The target is the bacterial small ribosomal subunit protein bS20: MPNIQSAKKRMRQNEKRRVHNKSIKSAVKTHVKNFLSLVEKGEAEQAKKELPVVTSQLDKAWQKGLYHKNYVARKKSSLHKKLNNMAAAE

The starting antibody Fv, with its heavy and light chains each numbered sequentially: VH: EVQLVQSGAEVKKPGSSVKVSCKASGGTDDYGAVSWVRQAPGQGLEWMGAIDLDDGITNYAQKFQGRVTITADESTSTAYMELSSLRSEDTAVYYCARADGDRGTLAYWGQGTLVTVSS VL: NFMLTQPHSVSESPGKTVTISCTRSSGSIGSNSVQWYQQRPGSAPTTVIYENSKRPSGVPDRFSGSIDSSSNSASLTISGLKTEDEADYYCQSLGDDGIYHIFGGGTKLTVL

A model of the two together, with the target as the first chain:
């Protein structure tokens, strides 16, 4: 009997953690998508303002152990490259 | 363990395009990246570009910028590399490789796809 | 970005030890992890060393990797050479931007 109740508790805690971690990753994806949309539209000032928001979300995901530090560093470098390469149409 | 299976060999004429597929076993819901690396006959390995499987961001080697397009279809766990304006010097074996997001290691490699560009 | 330079070929007898060098042209060899790949004829590359010195599961401990800051190089050392070790070997690291994968030119190991 105790083993059955302990197993049910572990299953609930694992599912709660999985859902929470997925939402953090989804927030990163949303902010990256928003940034890339601004870059594609040539909205340079808005993209410059969005980049710190994206890097903050990447750092949050890293602090939660969802991304490794090297991945976060490479992603930040890639996003800065996209910003630096965009044409200034405004 | 991830396995990468690539599409079959192709023979192409100069000026045409080729699209090579790379299907992963074990899904694509981790944050890795897929790189494309080619090897001309008797030559070394040359990185072409990559796609991040989490957000779809692509990066290309400068040599291929404007000619290469890398995409992924999450629903089929398949990445694609398309190379346009083919020349004879593009004759090579094209590999997909799964980059470990935190280490920069190309840990898993597809079997390779021979693309021959000739008239 | 920088270059990684390897000898074109090396050879050694079965049972002996060989070392393959990988010299970085600018910046520090220690700035990014160095990987080593083995490619047998007609096959895709496979990882034999990652993170300078670590072996993937299934790679024999006679394969070892190291870096040396004084020569700005990485080394792959294969002891107790076997005929199946005859292959091309490539070093690799990420470039300065953390995005490009830079490969050495490759080294053909012949086991005589």
């Amino acid at each position: 009997m105790p083993n059955i109740q302990s197993a049910k508790k572990r299953m609930r805690q694992n599912e709660k953690r999985r859902v929470h971690n997925k939402s953090i990753k989804s927030a990163v994806k949303t902010h990256v998508k928003n940034f890339l949309s601004l870059v594609e539209k040539g909205e340079a000032e808005q993209a410059k303002k969005e980049l710190p928001v994206v890097t903050s979300q990447l750092d949050k995901a890293w602090q939660k152990g969802l991304y490794h530090k090297n991945y976060v560093a490479r992603k930040k470098s890639s996003l800065h490259k996209k910003l630096n390469n965009m044409a200034a149409a405004e | 363990e991830v396995q990468l299976v690539q599409s079959g060999a192709e023979v192409k004429k100069p000026g045409s395009s080729v699209k090579v597929s790379c299907k992963a076993s074990g899904g694509t819901d981790d944050y890795g990246a897929v790189s494309w690396v080619r090897q001309a006959p008797g030559q070394g390995l040359e990185w072409m570009g990559a796609i991040d499987l989490d957000d779809g961001i692509t990066n290309y080697a400068q040599k291929f910028q404007g000619r290469v397009t890398i995409t992924a279809d999450e629903s089929t766990s398949t990445a694609y590399m398309e190379l346009s304006s083919l020349r004879s010097e593009d004759t090579a074996v094209y590999y997909c490789a799964r980059a470990d997001g935190d280490r920069g290691t190309l840990a898993y490699w597809g079997q390779g796809t021979l693309v021959t560009v000739s008239s | 970005n920088f270059m990684l330079t390897q000898p074109h070929s090396v050879s050694e007898s079965p049972g002996k030890t060989v070392t393959i060098s990988c010299t970085r042209s600018s910046g520090s060899i220690g700035s990014n992890s160095v990987q080593w790949y083995q490619q047998r004829p007609g096959s895709a590359p496979t990882t034999v060393i990652y993170e300078n010195s670590k072996r993937p599961s299934g790679v024999p401990d006679r394969f070892s990797g190291s870096i040396d800051s004084s020569s700005n190089s990485a080394s792959l050392t294969i002891s107790g050479l076997k005929t199946e070790d005859e292959a091309d070997y490539y070093c690799q690291s990420l470039g300065d931007d953390g995005i490009y994968h830079i490969f050495g030119g490759g080294t053909k190991l012949t086991v005589l």

All structures and effects described here come from computation, and none has been measured in an experiment.

## Design 1: Two arginines

Heavy-chain D54R and D102R give a predicted loss against the starting parent. Both turn an acid into a base, in CDR-H2 and CDR-H3 respectively. The target is rich in lysine and arginine, so repulsion is plausible, but neither antibody is placed reliably enough to read its contacts.

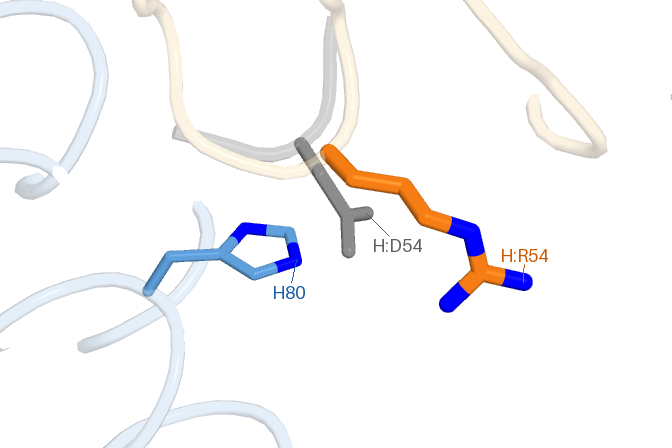
Heavy-chain D54R near target H80, with the parent laid onto the new pose, the old side chain in gray, the new in orange and target residues in blue. In every panel, a dashed line is a polar contact in that particular model; the text follows the consensus of the predictions, so the two can differ.

## Design 2: Phenylalanine and leucine

With heavy-chain I57F and D102L, the design comes out behind in the prediction. One mutation enlarges a hydrophobic side chain in CDR-H2, and the other removes a negative charge. The binding geometry remains uncertain, so no contact explains the result.

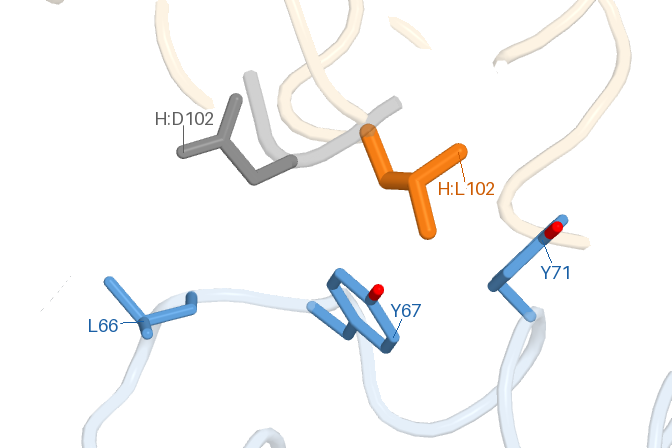
Heavy-chain D102L near target L66, Y67 and Y71, with the parent laid onto the new pose.

## Design 3: Heavy-chain positions 52 and 101

Heavy-chain D52T with G101Y is predicted to bind worse. CDR-H2 loses an acid, and CDR-H3 trades flexible glycine for a bulky ring. Either could be costly, and there is no dependable structure to distinguish them.

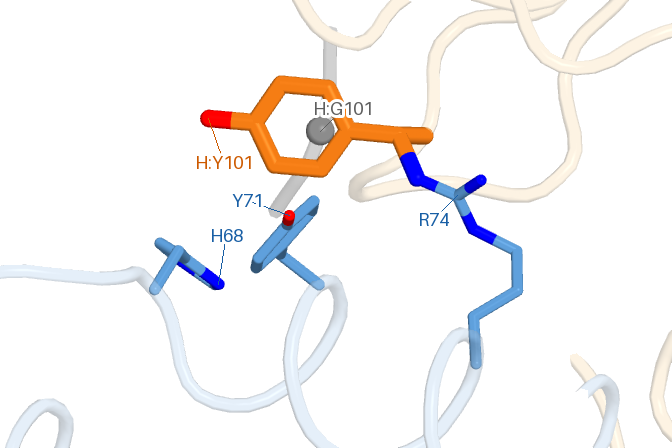
Heavy-chain G101Y beside target H68, Y71 and R74.

## Design 4: Aliphatic residues in CDR-L3

Light-chain D97L and I99V make the antibody less likely to bind, by the model. They remove a carboxylate and shorten a hydrophobic side chain. The placement is still unresolved, though every design so far has given up negative charge against a basic target.

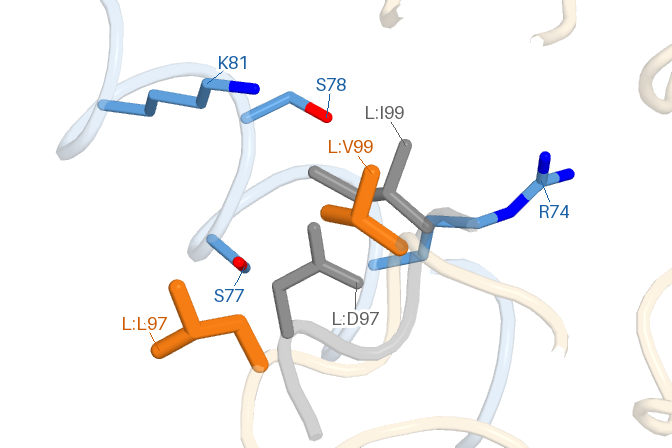
Light-chain D97L and I99V beside target R74, S77, S78 and K81.

## Design 5: Heavy-chain positions 57 and 58

Heavy-chain I57D and T58Y bring a predicted loss, again without a trustworthy pose. This pair adds an acid at the expense of a hydrophobic residue, so net charge alone cannot account for the outcomes.

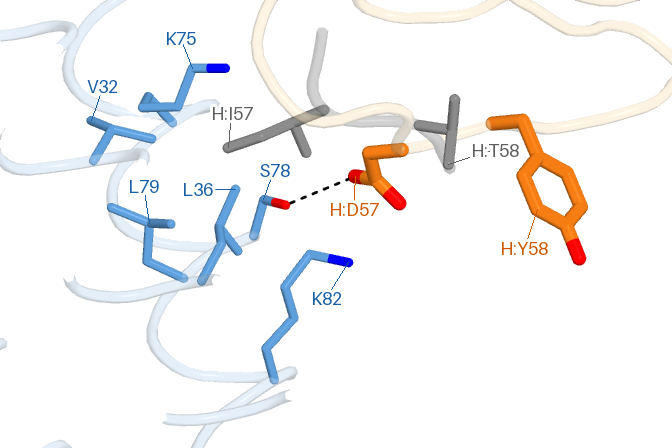
Heavy-chain I57D and T58Y among target V32, L36, K75, L79 and K82.

## Design 6: Heavy-chain positions 54 and 55

Heavy-chain D54K with D55T comes out ahead in the prediction and becomes the parent. A defined complex now appears. Heavy-chain K54 lies against target Y67 and Y71 and makes a backbone hydrogen bond to Y67, while heavy-chain T55 rests on target V28 and Y71.

Threonine is neutral and carries a methyl group, which may suit this largely nonpolar patch better than aspartate does. Because the mutations arrive together, neither can take sole credit.

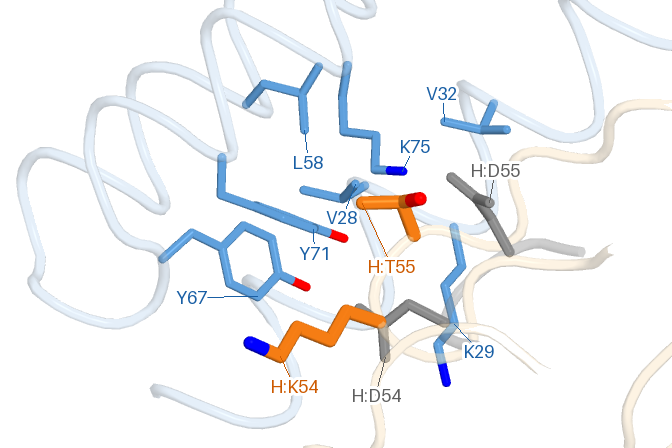
Heavy-chain D54K and D55T among target V28, K29, V32, Y67 and Y71.

## Design 7: Heavy-chain positions 52 and 55

Heavy-chain D52Y and T55D cause a large predicted loss. In the parent, heavy-chain D52 hydrogen-bonds to target Y71 and forms a salt bridge with target K75. Tyrosine cannot supply that charge, and the second mutation returns an acid to the patch by target V28. The model no longer settles on a pose.

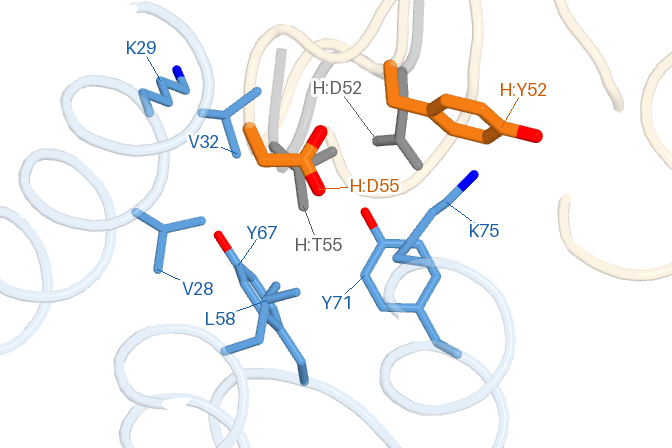
Heavy-chain D52Y and T55D laid onto the parent's pose, near target V28, Y67, Y71 and K75.

## Design 8: One methylene longer

Heavy-chain D52E with N59Q is predicted to bind far worse. Both mutations keep the functional group and lengthen its tether. The parent's heavy-chain D52 already reaches target Y71 and K75, and its N59 hydrogen-bonds to target K82. The variant has no reliable placement, which suggests that length matters at one or both sites.

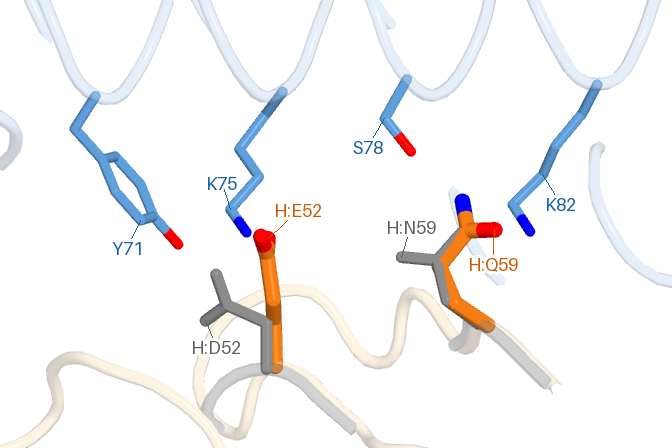
Heavy-chain D52E and N59Q laid onto the parent's pose, near target Y71, K75, S78 and K82.

## Design 9: Aspartate and alanine

Heavy-chain K54D and light-chain G98A yield a large predicted gain, and both carry forward. The restored heavy-chain D54 gives up lysine's contact with target Y71, but packs against and hydrogen-bonds to target Y67 and adds a salt bridge to target K25. Light-chain A98 grazes target R74, where glycine had no lasting contact.

Elsewhere, heavy-chain Y31 gains contacts with target Y67 and H68, heavy-chain T55 shifts from target V28 and Y71 to V32, and heavy-chain N59 loses its bond to target K82. Charge pairing may contribute, although neither mutation is isolated. Lysine is evidently dispensable, which hints that D55T mattered in design 6.

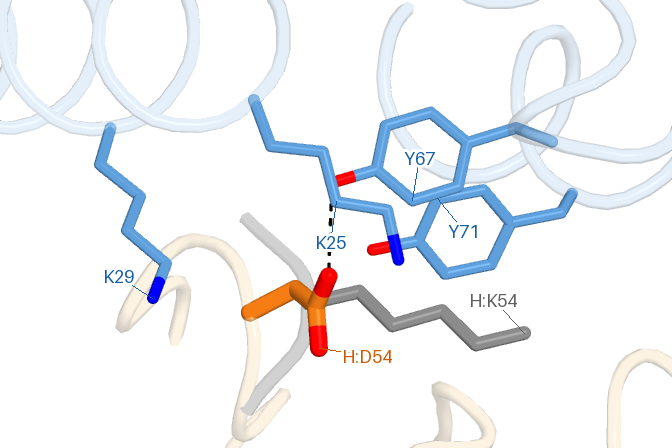
Heavy-chain K54D beside target K25, K29, Y67 and Y71.

## Design 10: Hydroxyls in place of acids

Heavy-chain D54Y and D102T leave the design far behind in the prediction. Tyrosine cannot form the salt bridge to target K25. Threonine replaces an aspartate that hydrogen-bonds to target H68 and makes a backbone hydrogen bond with target R74. With no clear pose for the variant, the cost cannot be divided between them.

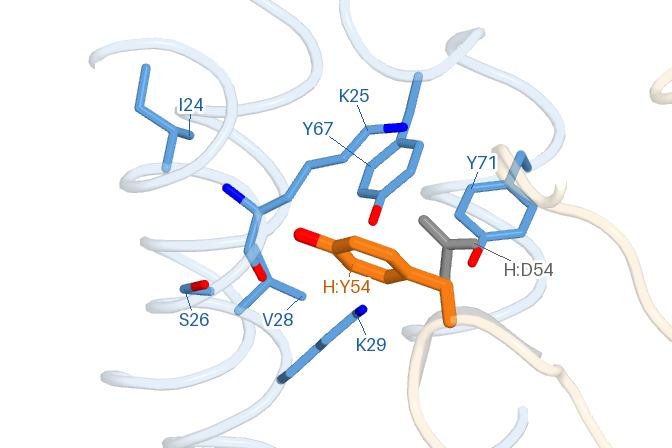
Heavy-chain D54Y laid onto the parent's pose, near target K25, V28, K29, Y67 and Y71.

## Design 11: Glycine and histidine

Heavy-chain D52G with light-chain Y100H is much less likely to bind, by the model, and its placement becomes uncertain. Glycine removes the side chain that engages target Y71 and K75, whereas light-chain Y100 only brushes target K81. The lost aspartate is the more obvious suspect, but histidine may also contribute.

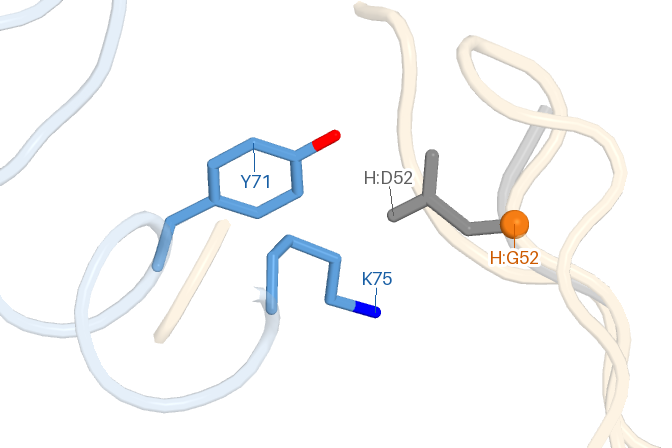
Heavy-chain D52G laid onto the parent's pose, near target Y71 and K75.

## Design 12: Methionine and leucine

A large predicted loss follows heavy-chain D29M and light-chain Y100L. Heavy-chain D29, in CDR-H1, has no persistent target contact, and light-chain Y100 hardly reaches target K81, yet the variant lacks a dependable pose. The contacts do not explain this, though loop shape or overall charge might.

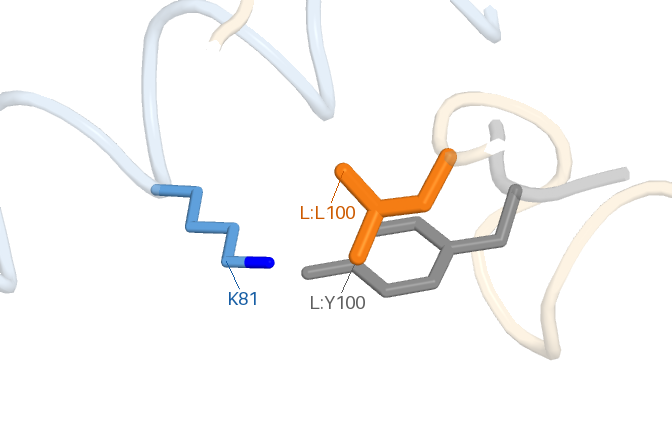
Light-chain Y100L beside target K81.

## Design 13: Removing two hydroxyls

Heavy-chain T58V with light-chain Y100F is predicted to bind worse. Valine keeps the backbone hydrogen bond to target K82, phenylalanine keeps the glancing contact with target K81, and heavy-chain N59 regains its bond to target K82. Each mutation removes a hydroxyl, but the contacts do not show why the pair is costly.

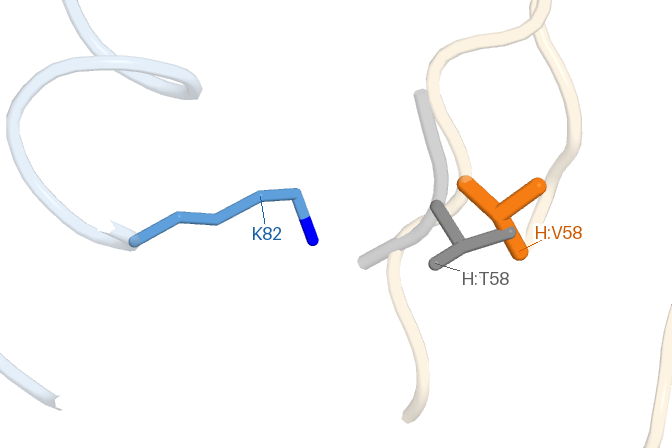
Heavy-chain T58V beside target K82.

## Design 14: Heavy-chain positions 58 and 100

Heavy-chain T58Y and D100L produce a predicted gain, and this design becomes the parent. Heavy-chain Y58 retains the backbone bond to target K82, lays its ring against target L36 and K82, and hydrogen-bonds to target E40. Heavy-chain position 100 has no stable contact before or after. Meanwhile, heavy-chain D102 picks up target Y71, and heavy-chain T55 leaves target V32.

Tyrosine's reach offers the simplest explanation, though leucine could act indirectly through CDR-H3. T58Y was also part of the loss in design 5, so any benefit may depend on the parent or have been outweighed there by I57D.

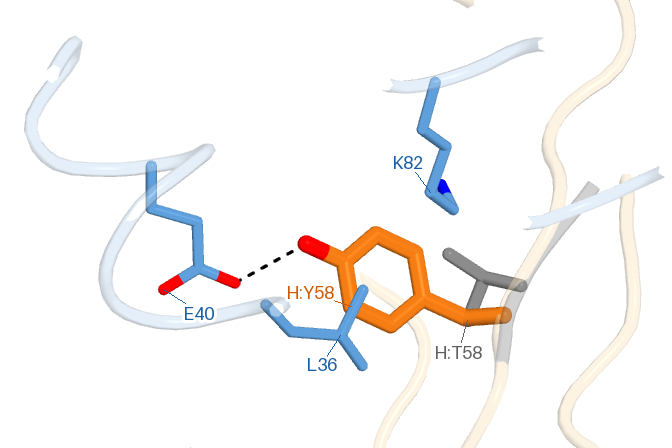
Heavy-chain T58Y beside target L36, E40 and K82.

## Design 15: Moving an acid in CDR-L3

Light-chain D97W with A98E comes out far behind in the prediction. In the parent, light-chain D97 forms a salt bridge with target K81, and light-chain A98 sits against target R74. The variant cannot be placed reliably. Moving the acid along by one residue may break the pairing, and the larger side chains may crowd the helix.

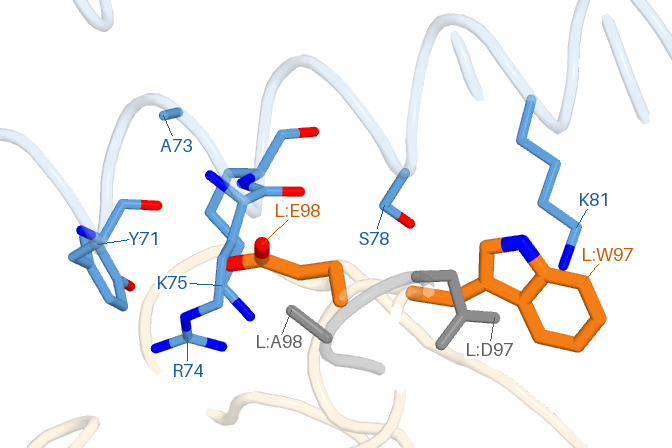
Light-chain D97W and A98E laid onto the parent's pose, near target R74, K75, S78 and K81.

## Design 16: Replacing two tyrosines

Heavy-chain Y31F and light-chain Y100S make binding much less likely, by the model. Heavy-chain Y31 packs against target Y67 and Y71 and hydrogen-bonds to the backbone of target H68. Phenylalanine touches H68 and Y71 but, lacking the hydroxyl, loses that bond.

Serine gives up the faint contact with target K81, and heavy-chain D102 no longer rests on target Y71. The missing hydrogen bond is a plausible cause, but either mutation could matter.

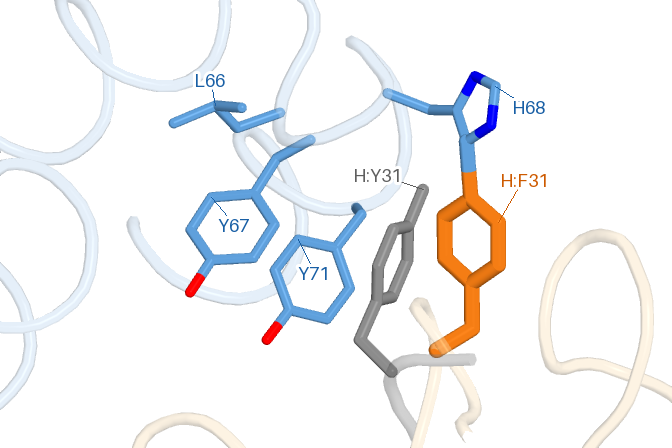
Heavy-chain Y31F beside target L66, Y67, H68 and Y71.

## Design 17: Tryptophan and lysine

With heavy-chain Y31W and Y58K, the antibody is predicted to bind far worse, and no convincing pose emerges. Tryptophan is bulkier than tyrosine and lacks the hydroxyl that reaches target H68. Lysine could in principle pair with target E40, but it removes the ring from target L36 and may be repelled by target K82.

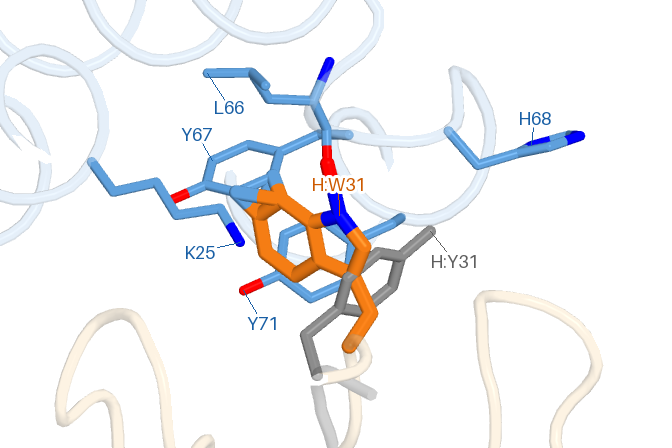
Heavy-chain Y31W among target K25, L66, Y67, H68 and Y71.

## What the predictions favor

The best overall is design 14, which carries heavy-chain D55T, T58Y and D100L with light-chain G98A. Its interface is modelled with confidence, and it is predicted to bind far better than the start.

Its sequence is: VH: EVQLVQSGAEVKKPGSSVKVSCKASGGTDDYGAVSWVRQAPGQGLEWMGAIDLDTGIYNYAQKFQGRVTITADESTSTAYMELSSLRSEDTAVYYCARALGDRGTLAYWGQGTLVTVSS VL: NFMLTQPHSVSESPGKTVTISCTRSSGSIGSNSVQWYQQRPGSAPTTVIYENSKRPSGVPDRFSGSIDSSSNSASLTISGLKTEDEADYYCQSLGDDAIYHIFGGGTKLTVL

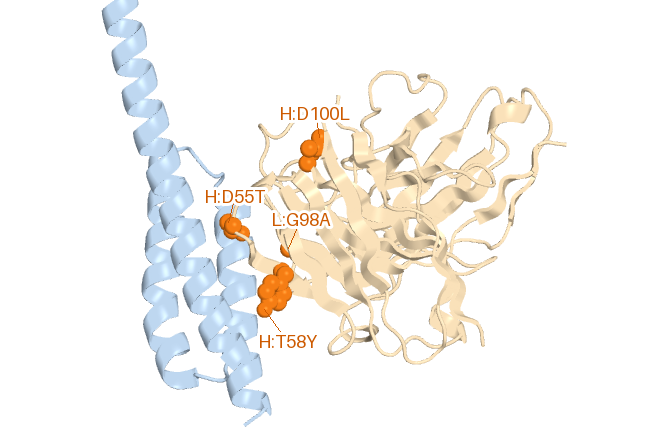
The whole final complex, with the target in pale blue, the binder in pale orange and side chains that differ from the start as orange spheres.

The predictions favor an interface centered on CDR-H2. In the heavy chain, they prefer a short acid at 52 for target Y71 and K75, aspartate at 54 beside target Y67, and a small neutral threonine at 55 against target V28. Hydrophobic heavy-chain I57 covers target V32, K75 and L79, and heavy-chain N59 hydrogen-bonds to target S78 in the final model. Tyrosines at heavy-chain 31 and 58 each offer a ring for packing and a hydroxyl for hydrogen bonding.

Around this core, heavy-chain D102 meets target Y71 and R74, heavy-chain framework E74 pairs with target K29, and light-chain D97 pairs with target K81. Nonpolar light-chain A98 and I99 rest on target R74 and S78, respectively.

Since every design changes two residues, these preferences are inferences. They argue against removing or reversing the contacting acids, resizing heavy-chain D52, placing acids at heavy-chain 55 or 57, and crowding CDR-L3. They also favor keeping light-chain Y100 despite its slight contact, since every design that replaces it comes out behind.